The nanobody in this study covered a patch of β-strands and adjoining loops on a CBS domain-containing protein from Bowmanella, a surface that mixed nonpolar and charged side chains. All structures and binding effects described here were predicted by computation, and none was observed in an experiment.

Target sequence: MRIGDLPLRTVIRYVKTTDTLETARQQMLKTNVSSLLVVDSQAAPKAILTSRDMLKVSSTEHVPIASLASRPLLTLSEDADMRQACSLMLEHGCHHVVVVRNEDVVGVLSSLDIVAYYLSL

Starting nanobody: QVQLQESGGGLVQAGGSLRLSCAASGTELRLFIVGWYRQAPGKQREWVAGINPDGSSYYADFVKGRFTISRDNAKNTVFLQMNSLKPEDTAVYYCNRLRIESGSSGSPWGKGTQVTVSS

The two are predicted to dock like this:
């Protein structure tokens, strides 16, 4: 089973590296999502910001997103299998991976998506 | 080689409507996340709207229900229907697929299509 065959999360909400964590928090609340794709001024993906990241600061009001976006964006080919996705998440202690076809983003895979797949067997 | 071409811009009075088109060659747009972006003079390019492979769409907050993104797979074209236009919407509008940055160069942007909204 290729990860590209899963019903990936394709609804991607964006925030910019120059936005504040408050902007991101409001986006998550308004759209009922727990993660956002962080892009730079050229619209290139740089990170996935999660609701858990909000716990790392005492206030979101004036904290720029760039202050938390130091980790490399984890990507995986849509042709990868589930084991490769699990291994990557465990190795990096992350719960989200950007799925690509060549260099085009096709979605985001979460650890919960993997759990849902195994429950459907 | 993938190429995207924007069209449909023009001069319109405030409150008016325009429909922008993003036609692709060298690939099928339905396979990708496609976005509309805009850039006013002296400002950074900003995201406007996006459409996912499954057809679902999403919008920047400033759109506030005025714009609709859609796709026609037979024409390999993504559209942006823009209603209730305001002078603040004046910009060059671009479409592009969502891509990760490669080490050789970033994705080239097209020439865009100028939208001018007069009061």
């Amino acid at each position: 089973m290729r990860i590209g065959d899963l019903p990936l999360r394709t609804v991607i909400r964006y925030v910019k590296t120059t936005d504040t964590l408050e902007t991101a928090r409001q986006q998550m609340l308004k759209t009922n999502v727990s993660s956002l794709l962080v892009v730079d001024s050229q619209a290139a993906p740089k990170a996935i910001l999660t609701s858990r990241d909000m716990l790392k600061v005492s206030s979101t009001e004036h904290v720029p997103i760039a202050s938390l976006a130091s980790r490399p964006l984890l990507t995986l080919s849509e042709d990868a299998d589930m084991r490769q996705a699990c291994s990557l998440m465990l190795e990096h202690g992350c719960h989200h991976v950007v799925v690509v076809r060549n260099e085009d983003v096709v979605g985001v895979l979460s650890s919960l998506d993997i759990v849902a797949y195994y429950l459907s067997l | 080689q993938v190429q995207l071409q924007e069209s449909g811009g023009g001069l319109v009075q405030a409150g008016g409507s325009l429909r922008l088109s993003c036609a692709a060659s060298g690939t099928e747009l339905r396979l990708f996340i496609v976005g509309w972006y805009r850039q006013a003079p002296g400002k950074q390019r900003e995201w406007v709207a996006g459409i996912n492979p499954d057809g679902s769409s999403y919008y920047a907050d400033f759109v506030k229900g005025r714009f609709t993104i859609s796709r026609d797979n037979a024409k390999n074209t993504v559209f942006l229907q823009m209603n209730s236009l305001k002078p603040e919407d004046t910009a060059v509008y671009y479409c592009n697929r969502l891509r990760i940055e490669s080490g050789s160069s970033g994705s080239p942007w097209g020439k865009g299509t100028q939208v001018t909204v007069s009061s």

Residues are numbered sequentially along each chain rather than by an antibody scheme. Mutations always refer to the nanobody, and the starting design served as the first lead.

## Candidate 1

Consider Asp54Tyr with Leu98Arg, which greatly worsened predicted binding. In CDR3, Leu98 had rested against the target's Tyr14, Pro45 and Val105, while Asp54 in CDR2 only grazed the surface. No reliable pose emerged, but a charge in that nonpolar pocket was a plausible cause.

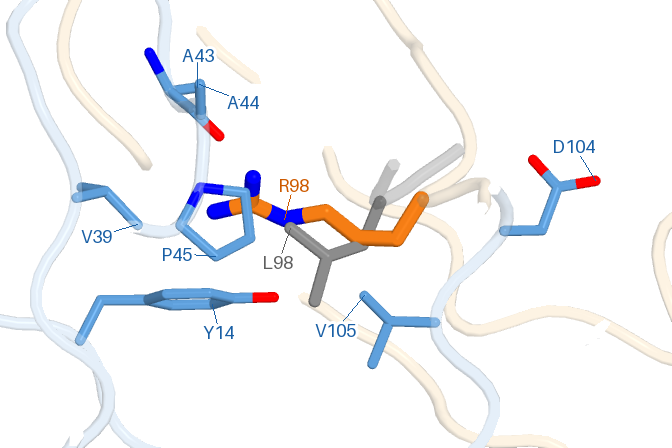
Leu98Arg laid onto the earlier pose near target Tyr14, Pro45 and Val105, with the old side chain gray, the new one orange and target residues blue. These views use one predicted model apiece and draw its polar contacts as dashes; only those that persist from model to model count as bonds in the text.

## Candidate 2

Adding Arg99Trp was expected to make binding much weaker. This CDR3 arginine had formed salt bridges with the target's Glu103 and Asp104. The new pose was uncertain, but a bulky, neutral tryptophan could not have supplied that charge pairing.

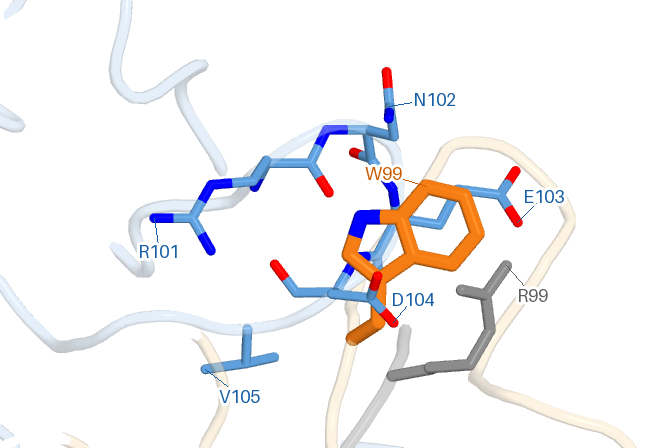
Arg99Trp laid onto the earlier pose near target Glu103 and Asp104.

## Candidate 3

There was reason to expect that Phe32Leu with Arg97Lys made binding weaker. Phe32 in CDR1 had lain against the target's Arg101 and Asp104, and Arg97 in CDR3 had paired with that aspartate. Lysine kept the charge, so the loss of either flat group, ring or guanidinium, may have mattered. The complex could not be placed reliably.

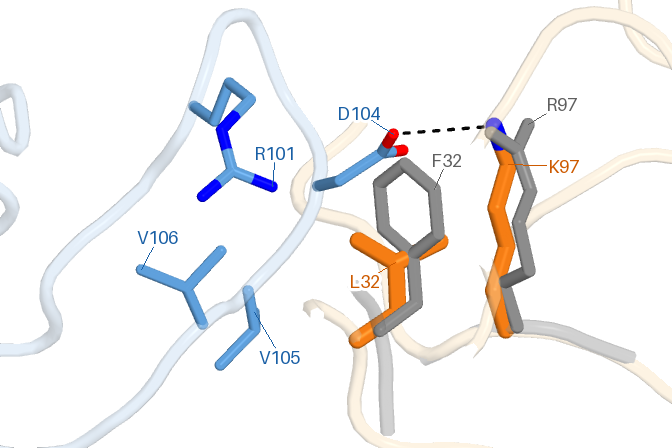
Phe32Leu and Arg97Lys near target Arg101 and Asp104.

## Candidate 4

Phe32Ile, Tyr59Arg, Leu98Arg and Ile100Val together worsened predicted binding and left the pose unresolved. Tyr59 had made no lasting contact, whereas Ile100 had touched the target's Thr75, Val100 and Glu103. Arginine at 98 was again a suspect, though not an isolated one.

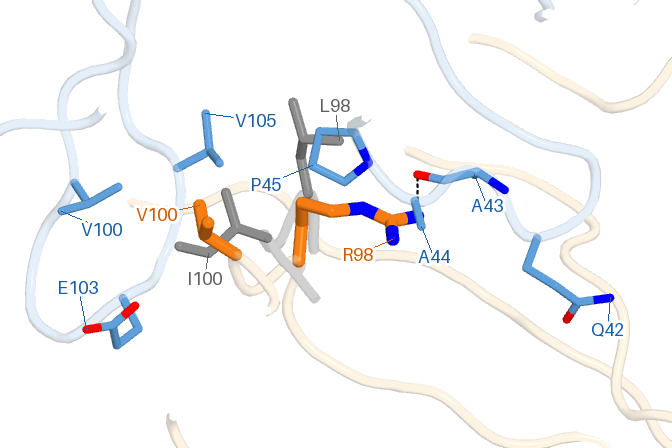
Leu98Arg and Ile100Val near target Pro45, Val100 and Val105.

## Candidate 5

Adding Leu98Ile was expected to weaken binding, and it gave no dependable pose. Isoleucine is as nonpolar as leucine but branches closer to the backbone. The pocket at the target's Tyr14, Pro45 and Val105 therefore seemed sensitive to shape.

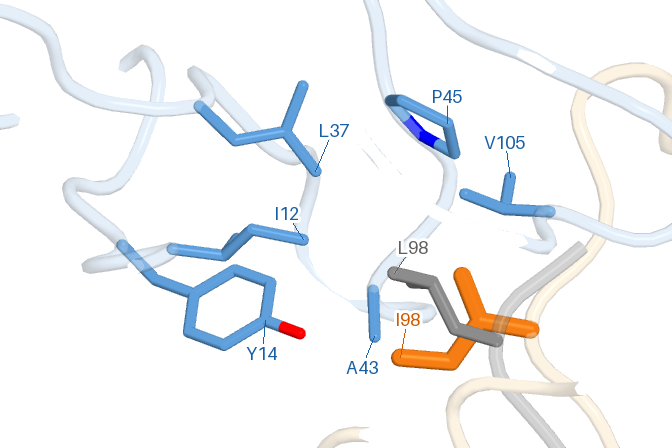
Leu98Ile near target Tyr14, Pro45 and Val105.

## Candidate 6

There was reason to expect that Asp54Glu with Arg97Thr made binding far weaker. The pose was uncertain. Position 54 had been peripheral, so the likelier cause was that short, neutral threonine could not replace the salt bridge to the target's Asp104.

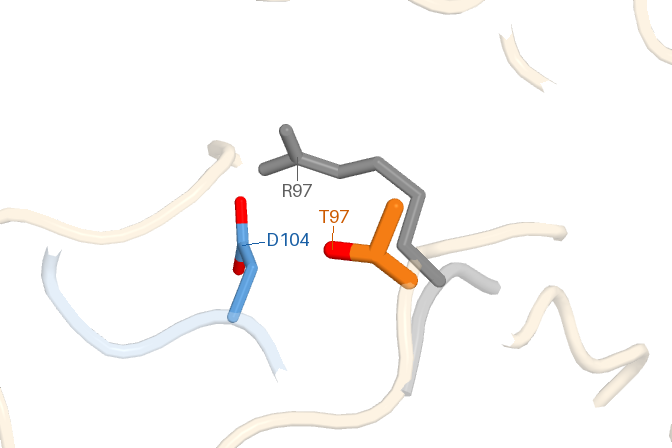
Arg97Thr near target Asp104.

## Candidate 7

Consider Leu31Phe, Phe32Arg, Ser56Val and Arg99Ile, which sharply worsened predicted binding. Ser56 had been marginal, and Leu31 had bonded to the target's Arg101 through its backbone. Although no pose was trustworthy, the set removed a partner for the target's acidic pair and put a positive charge where Phe32 had met that Arg101.

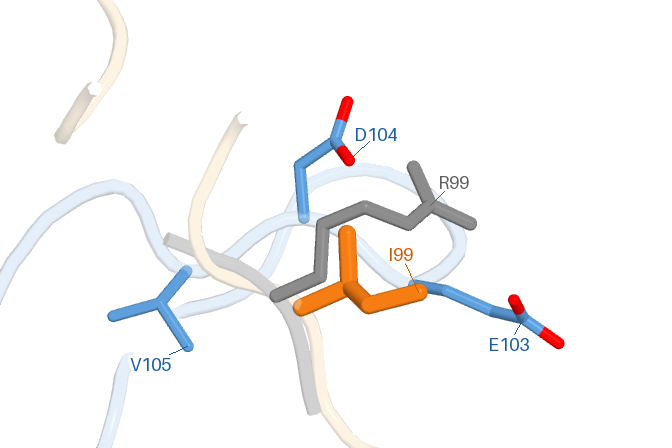
Arg99Ile near target Glu103 and Asp104.

## Candidate 8

Adding Leu31Gln, Tyr58Arg, Tyr59Leu and Leu98Met was expected to make binding tighter, and this became the current lead. Met98 kept leucine's contacts and its backbone pairing with the target's Val105, and also reached the target's Leu37, plausibly because its unbranched chain extended deeper. Gln31 hydrogen-bonded to the target's Arg101, position 58 shifted from the target's Arg13 to Tyr14, and position 59 stayed clear. No single mutation could be credited.

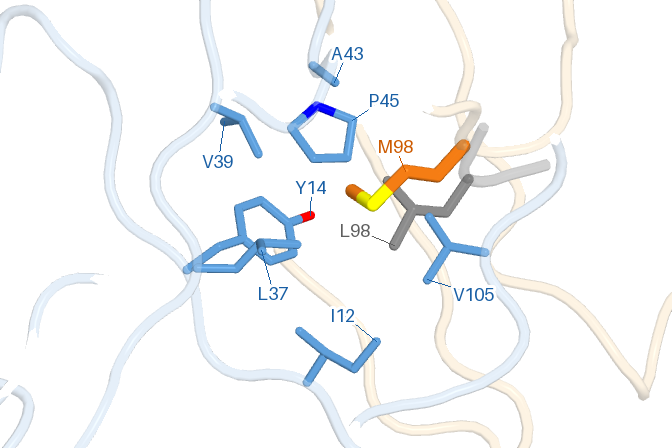
Leu98Met near target Tyr14, Leu37, Pro45 and Val105.

## Candidate 9

There was reason to expect that Arg58Asn made binding much stronger, and it was carried forward. In CDR2, arginine had only leaned on the target's Tyr14. Asparagine kept that contact and hydrogen-bonded to the backbone of the target's Ile12 and Tyr14, suggesting that a short amide suited this strand edge. Nanobody Ile33 also gained backbone pairing with the target's Val105.

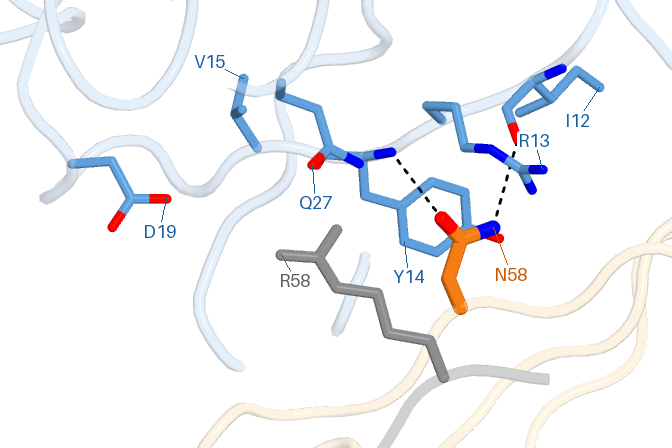
Arg58Asn near target Ile12, Arg13 and Tyr14.

## Candidate 10

Consider Glu101Arg, which worsened predicted binding. This CDR3 position had lacked a stable contact, and arginine gained a salt bridge to the target's Glu103. However, Ile33 lost its hold on the target's Val105, and Asn58 its bond to the target's Tyr14. Those losses may have outweighed the new charge pair.

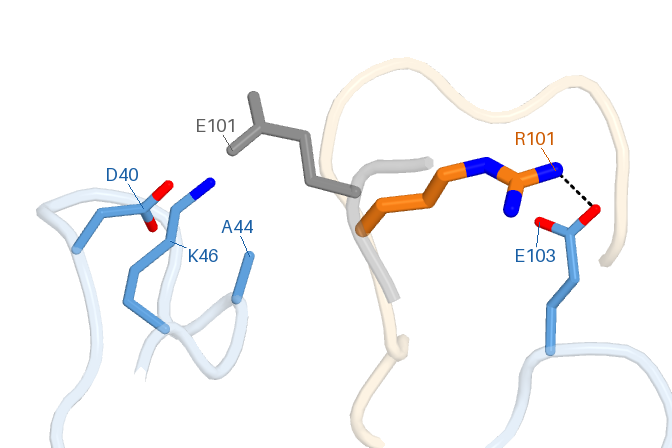
Glu101Arg near target Asp40, Lys46 and Glu103.

## Candidate 11

Adding Ile33Leu was expected to make binding much weaker. In CDR1, isoleucine had touched the target's Ile12 and Val105 and paired with the latter's backbone. Leucine met the target's Ile12 and Tyr14 but lost Val105. Isoleucine's β-branching, which favors an extended backbone, may have supported the pairing.

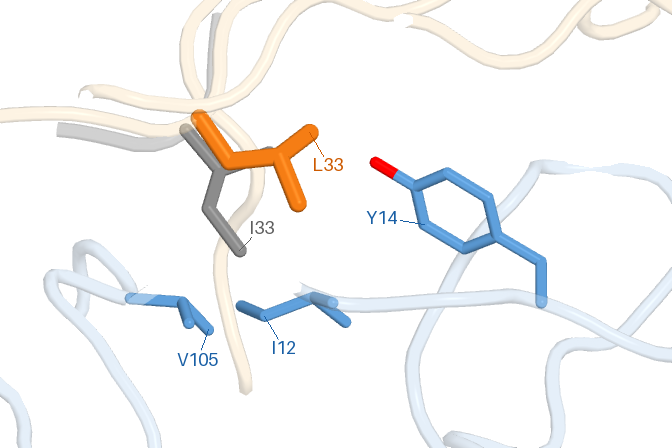
Ile33Leu near target Ile12, Tyr14 and Val105.

## Candidate 12

There was reason to expect that Thr27Ile, Asn52Thr, Asn58Thr and Met98Leu made binding far weaker. Both asparagines gave up their hydrogen bonds to the target's backbone, and Leu98 no longer reached the target's Leu37, Ala43 or Pro45. Position 27 had contributed little contact. Lost polar anchoring and a less filled pocket could both have played a part.

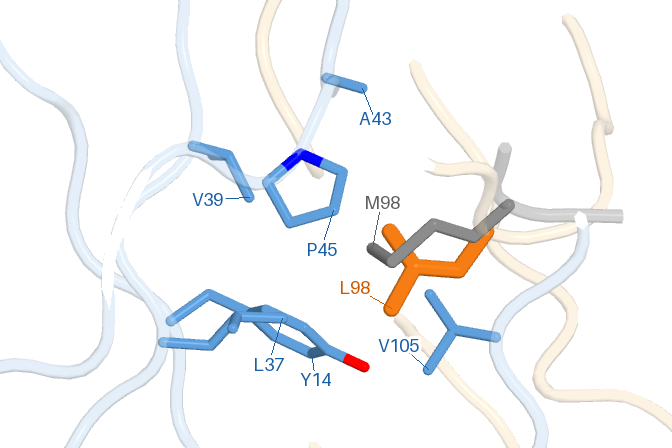
Met98Leu near target Tyr14, Leu37, Ala43 and Pro45.

## Candidate 13

Gln31Asp with Pro53Arg improved predicted binding, and the pair entered the current lead. Asp31 replaced a hydrogen bond to the target's Arg101 with a salt bridge. In CDR2, Pro53 had just brushed the target's Val106, whereas the long arginine lay against Leu8 and Val106 and bonded to the backbone of Gly4 and Leu6, all on the target. Either mutation could have driven the gain.

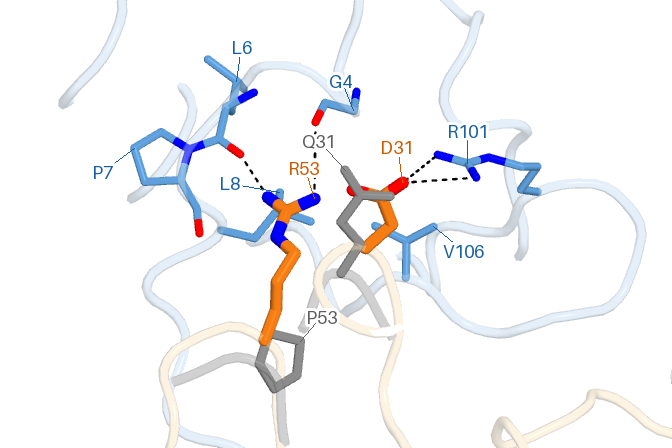
Pro53Arg and Gln31Asp near target Gly4, Leu6, Leu8 and Arg101.

## Candidate 14

Adding Arg53Ile, Asn58Met, Ile100Met and Ser102Arg was expected to weaken binding greatly. Met100 reached the target's Leu73 and Val105, and Arg102 met the target's Gln42. But the nonpolar replacements at 53 and 58 lost their hydrogen bonds to the target's backbone, and Ile33 lost its pairing. The extra packing apparently did not compensate.

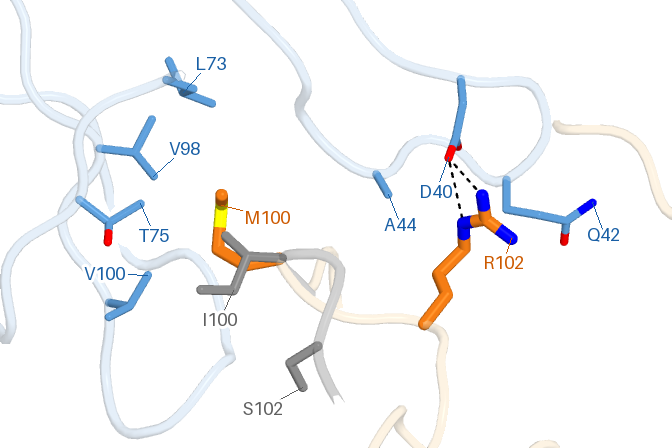
Ile100Met and Ser102Arg near target Gln42, Leu73, Thr75 and Val100.

## Candidate 15

There was reason to expect that Phe32Ile, Arg53Val, Arg99Phe and Ile100Val made binding far weaker. No convincing pose was found. The set removed the ring beside the target's Arg101 and two arginines, one bonded to the target's backbone and one paired with its acids, so several causes were possible.

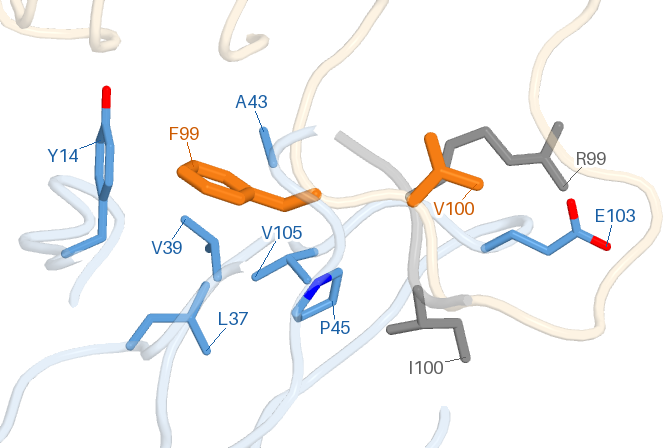
Arg99Phe and Ile100Val near target Pro45, Glu103 and Val105.

## Candidate 16

Consider Ile33Phe, Asn58Ser, Arg97Tyr and Ser104Asn, which greatly worsened predicted binding. Phe33 kept its backbone pairing but exchanged packing on the target's Val105 and Gly107 for Ile12. Ser58 lost contact with the target's Tyr14, and Tyr97 touched the target's Asp104 without a salt bridge. Position 104 of the nanobody was peripheral, so the other three were likelier causes.

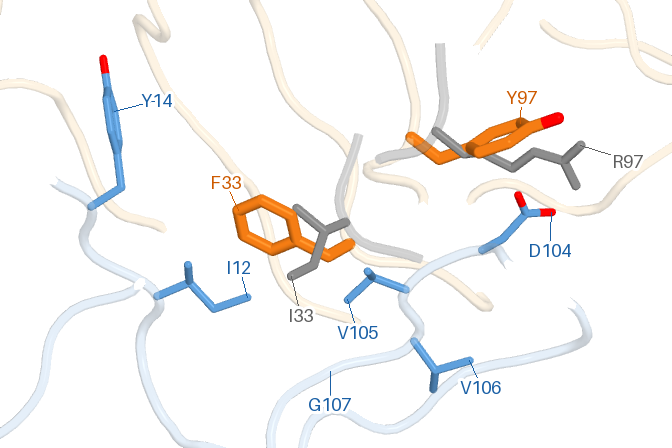
Ile33Phe and Arg97Tyr near target Ile12, Asp104 and Val105.

## Candidate 17

Adding Ile100Val and Glu101Arg was expected to leave binding about the same, and the current lead was kept. The smaller valine lost the target's Pro45 and Thr75 but retained backbone pairing with its Glu103, while the new arginine only skimmed the surface. The contacts did not explain why Glu101Arg was tolerated here.

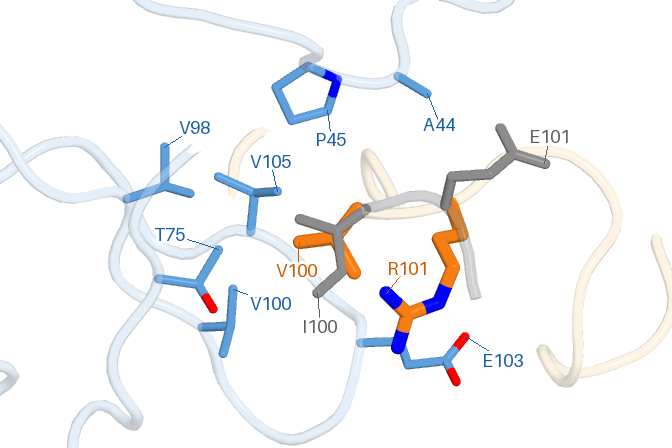
Ile100Val and Glu101Arg near target Pro45, Thr75, Val100 and Glu103.

## Candidate 18

There was reason to expect that Asp31Leu, Asn58Glu, Met98Glu and Ser102Lys made binding far weaker. The pose was unresolved, and Ser102 had been marginal. Plausible causes were the removed partner for the target's Arg101, an acid beside backbone carbonyls at 58, and a charge in the nonpolar pocket at 98.

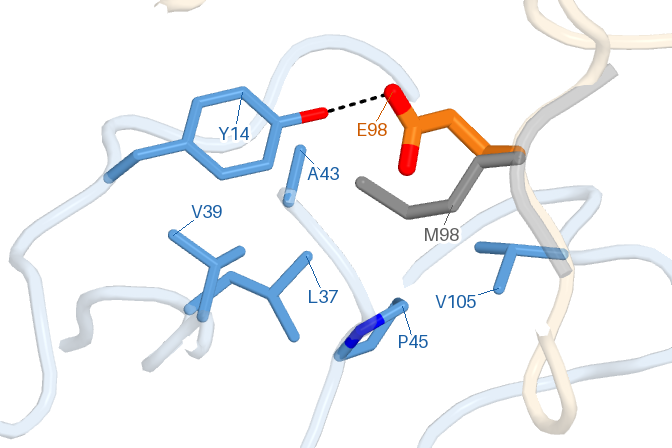
Met98Glu near target Tyr14, Leu37, Pro45 and Val105.

## The design as a whole

Candidate 13 was the best overall, with a confidently modelled interface and far stronger predicted binding than the start. It carried Leu31Asp, Pro53Arg, Tyr58Asn, Tyr59Leu and Leu98Met.

Final nanobody: QVQLQESGGGLVQAGGSLRLSCAASGTELRDFIVGWYRQAPGKQREWVAGINRDGSSNLADFVKGRFTISRDNAKNTVFLQMNSLKPEDTAVYYCNRMRIESGSSGSPWGKGTQVTVSS

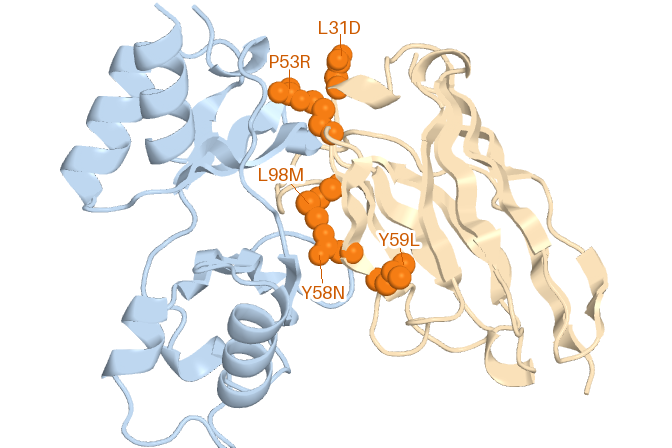
The final complex, with the target pale blue, the nanobody pale orange and side chains that differ from the start as orange spheres.

The predictions favored a nanobody that paired its backbone with the target's Val105 and Glu103 through positions 33, 98 and 100. They preferred isoleucine at 33, tolerated valine for isoleucine at 100 in one combination, and favored a nonpolar residue without β-branching at 98, where methionine filled the pocket at the target's Tyr14, Leu37 and Pro45.

Around that core, the best design set Arg97 and Arg99 against the target's acidic Glu103 and Asp104, and Asp31 and Phe32 against its Arg101. Asn58 and Arg53 bonded to exposed target backbone, with the clearest evidence for Asn58. The predictions disfavored charge at 98, replacing either CDR3 arginine, and trading backbone hydrogen bonds for extra packing or a peripheral salt bridge.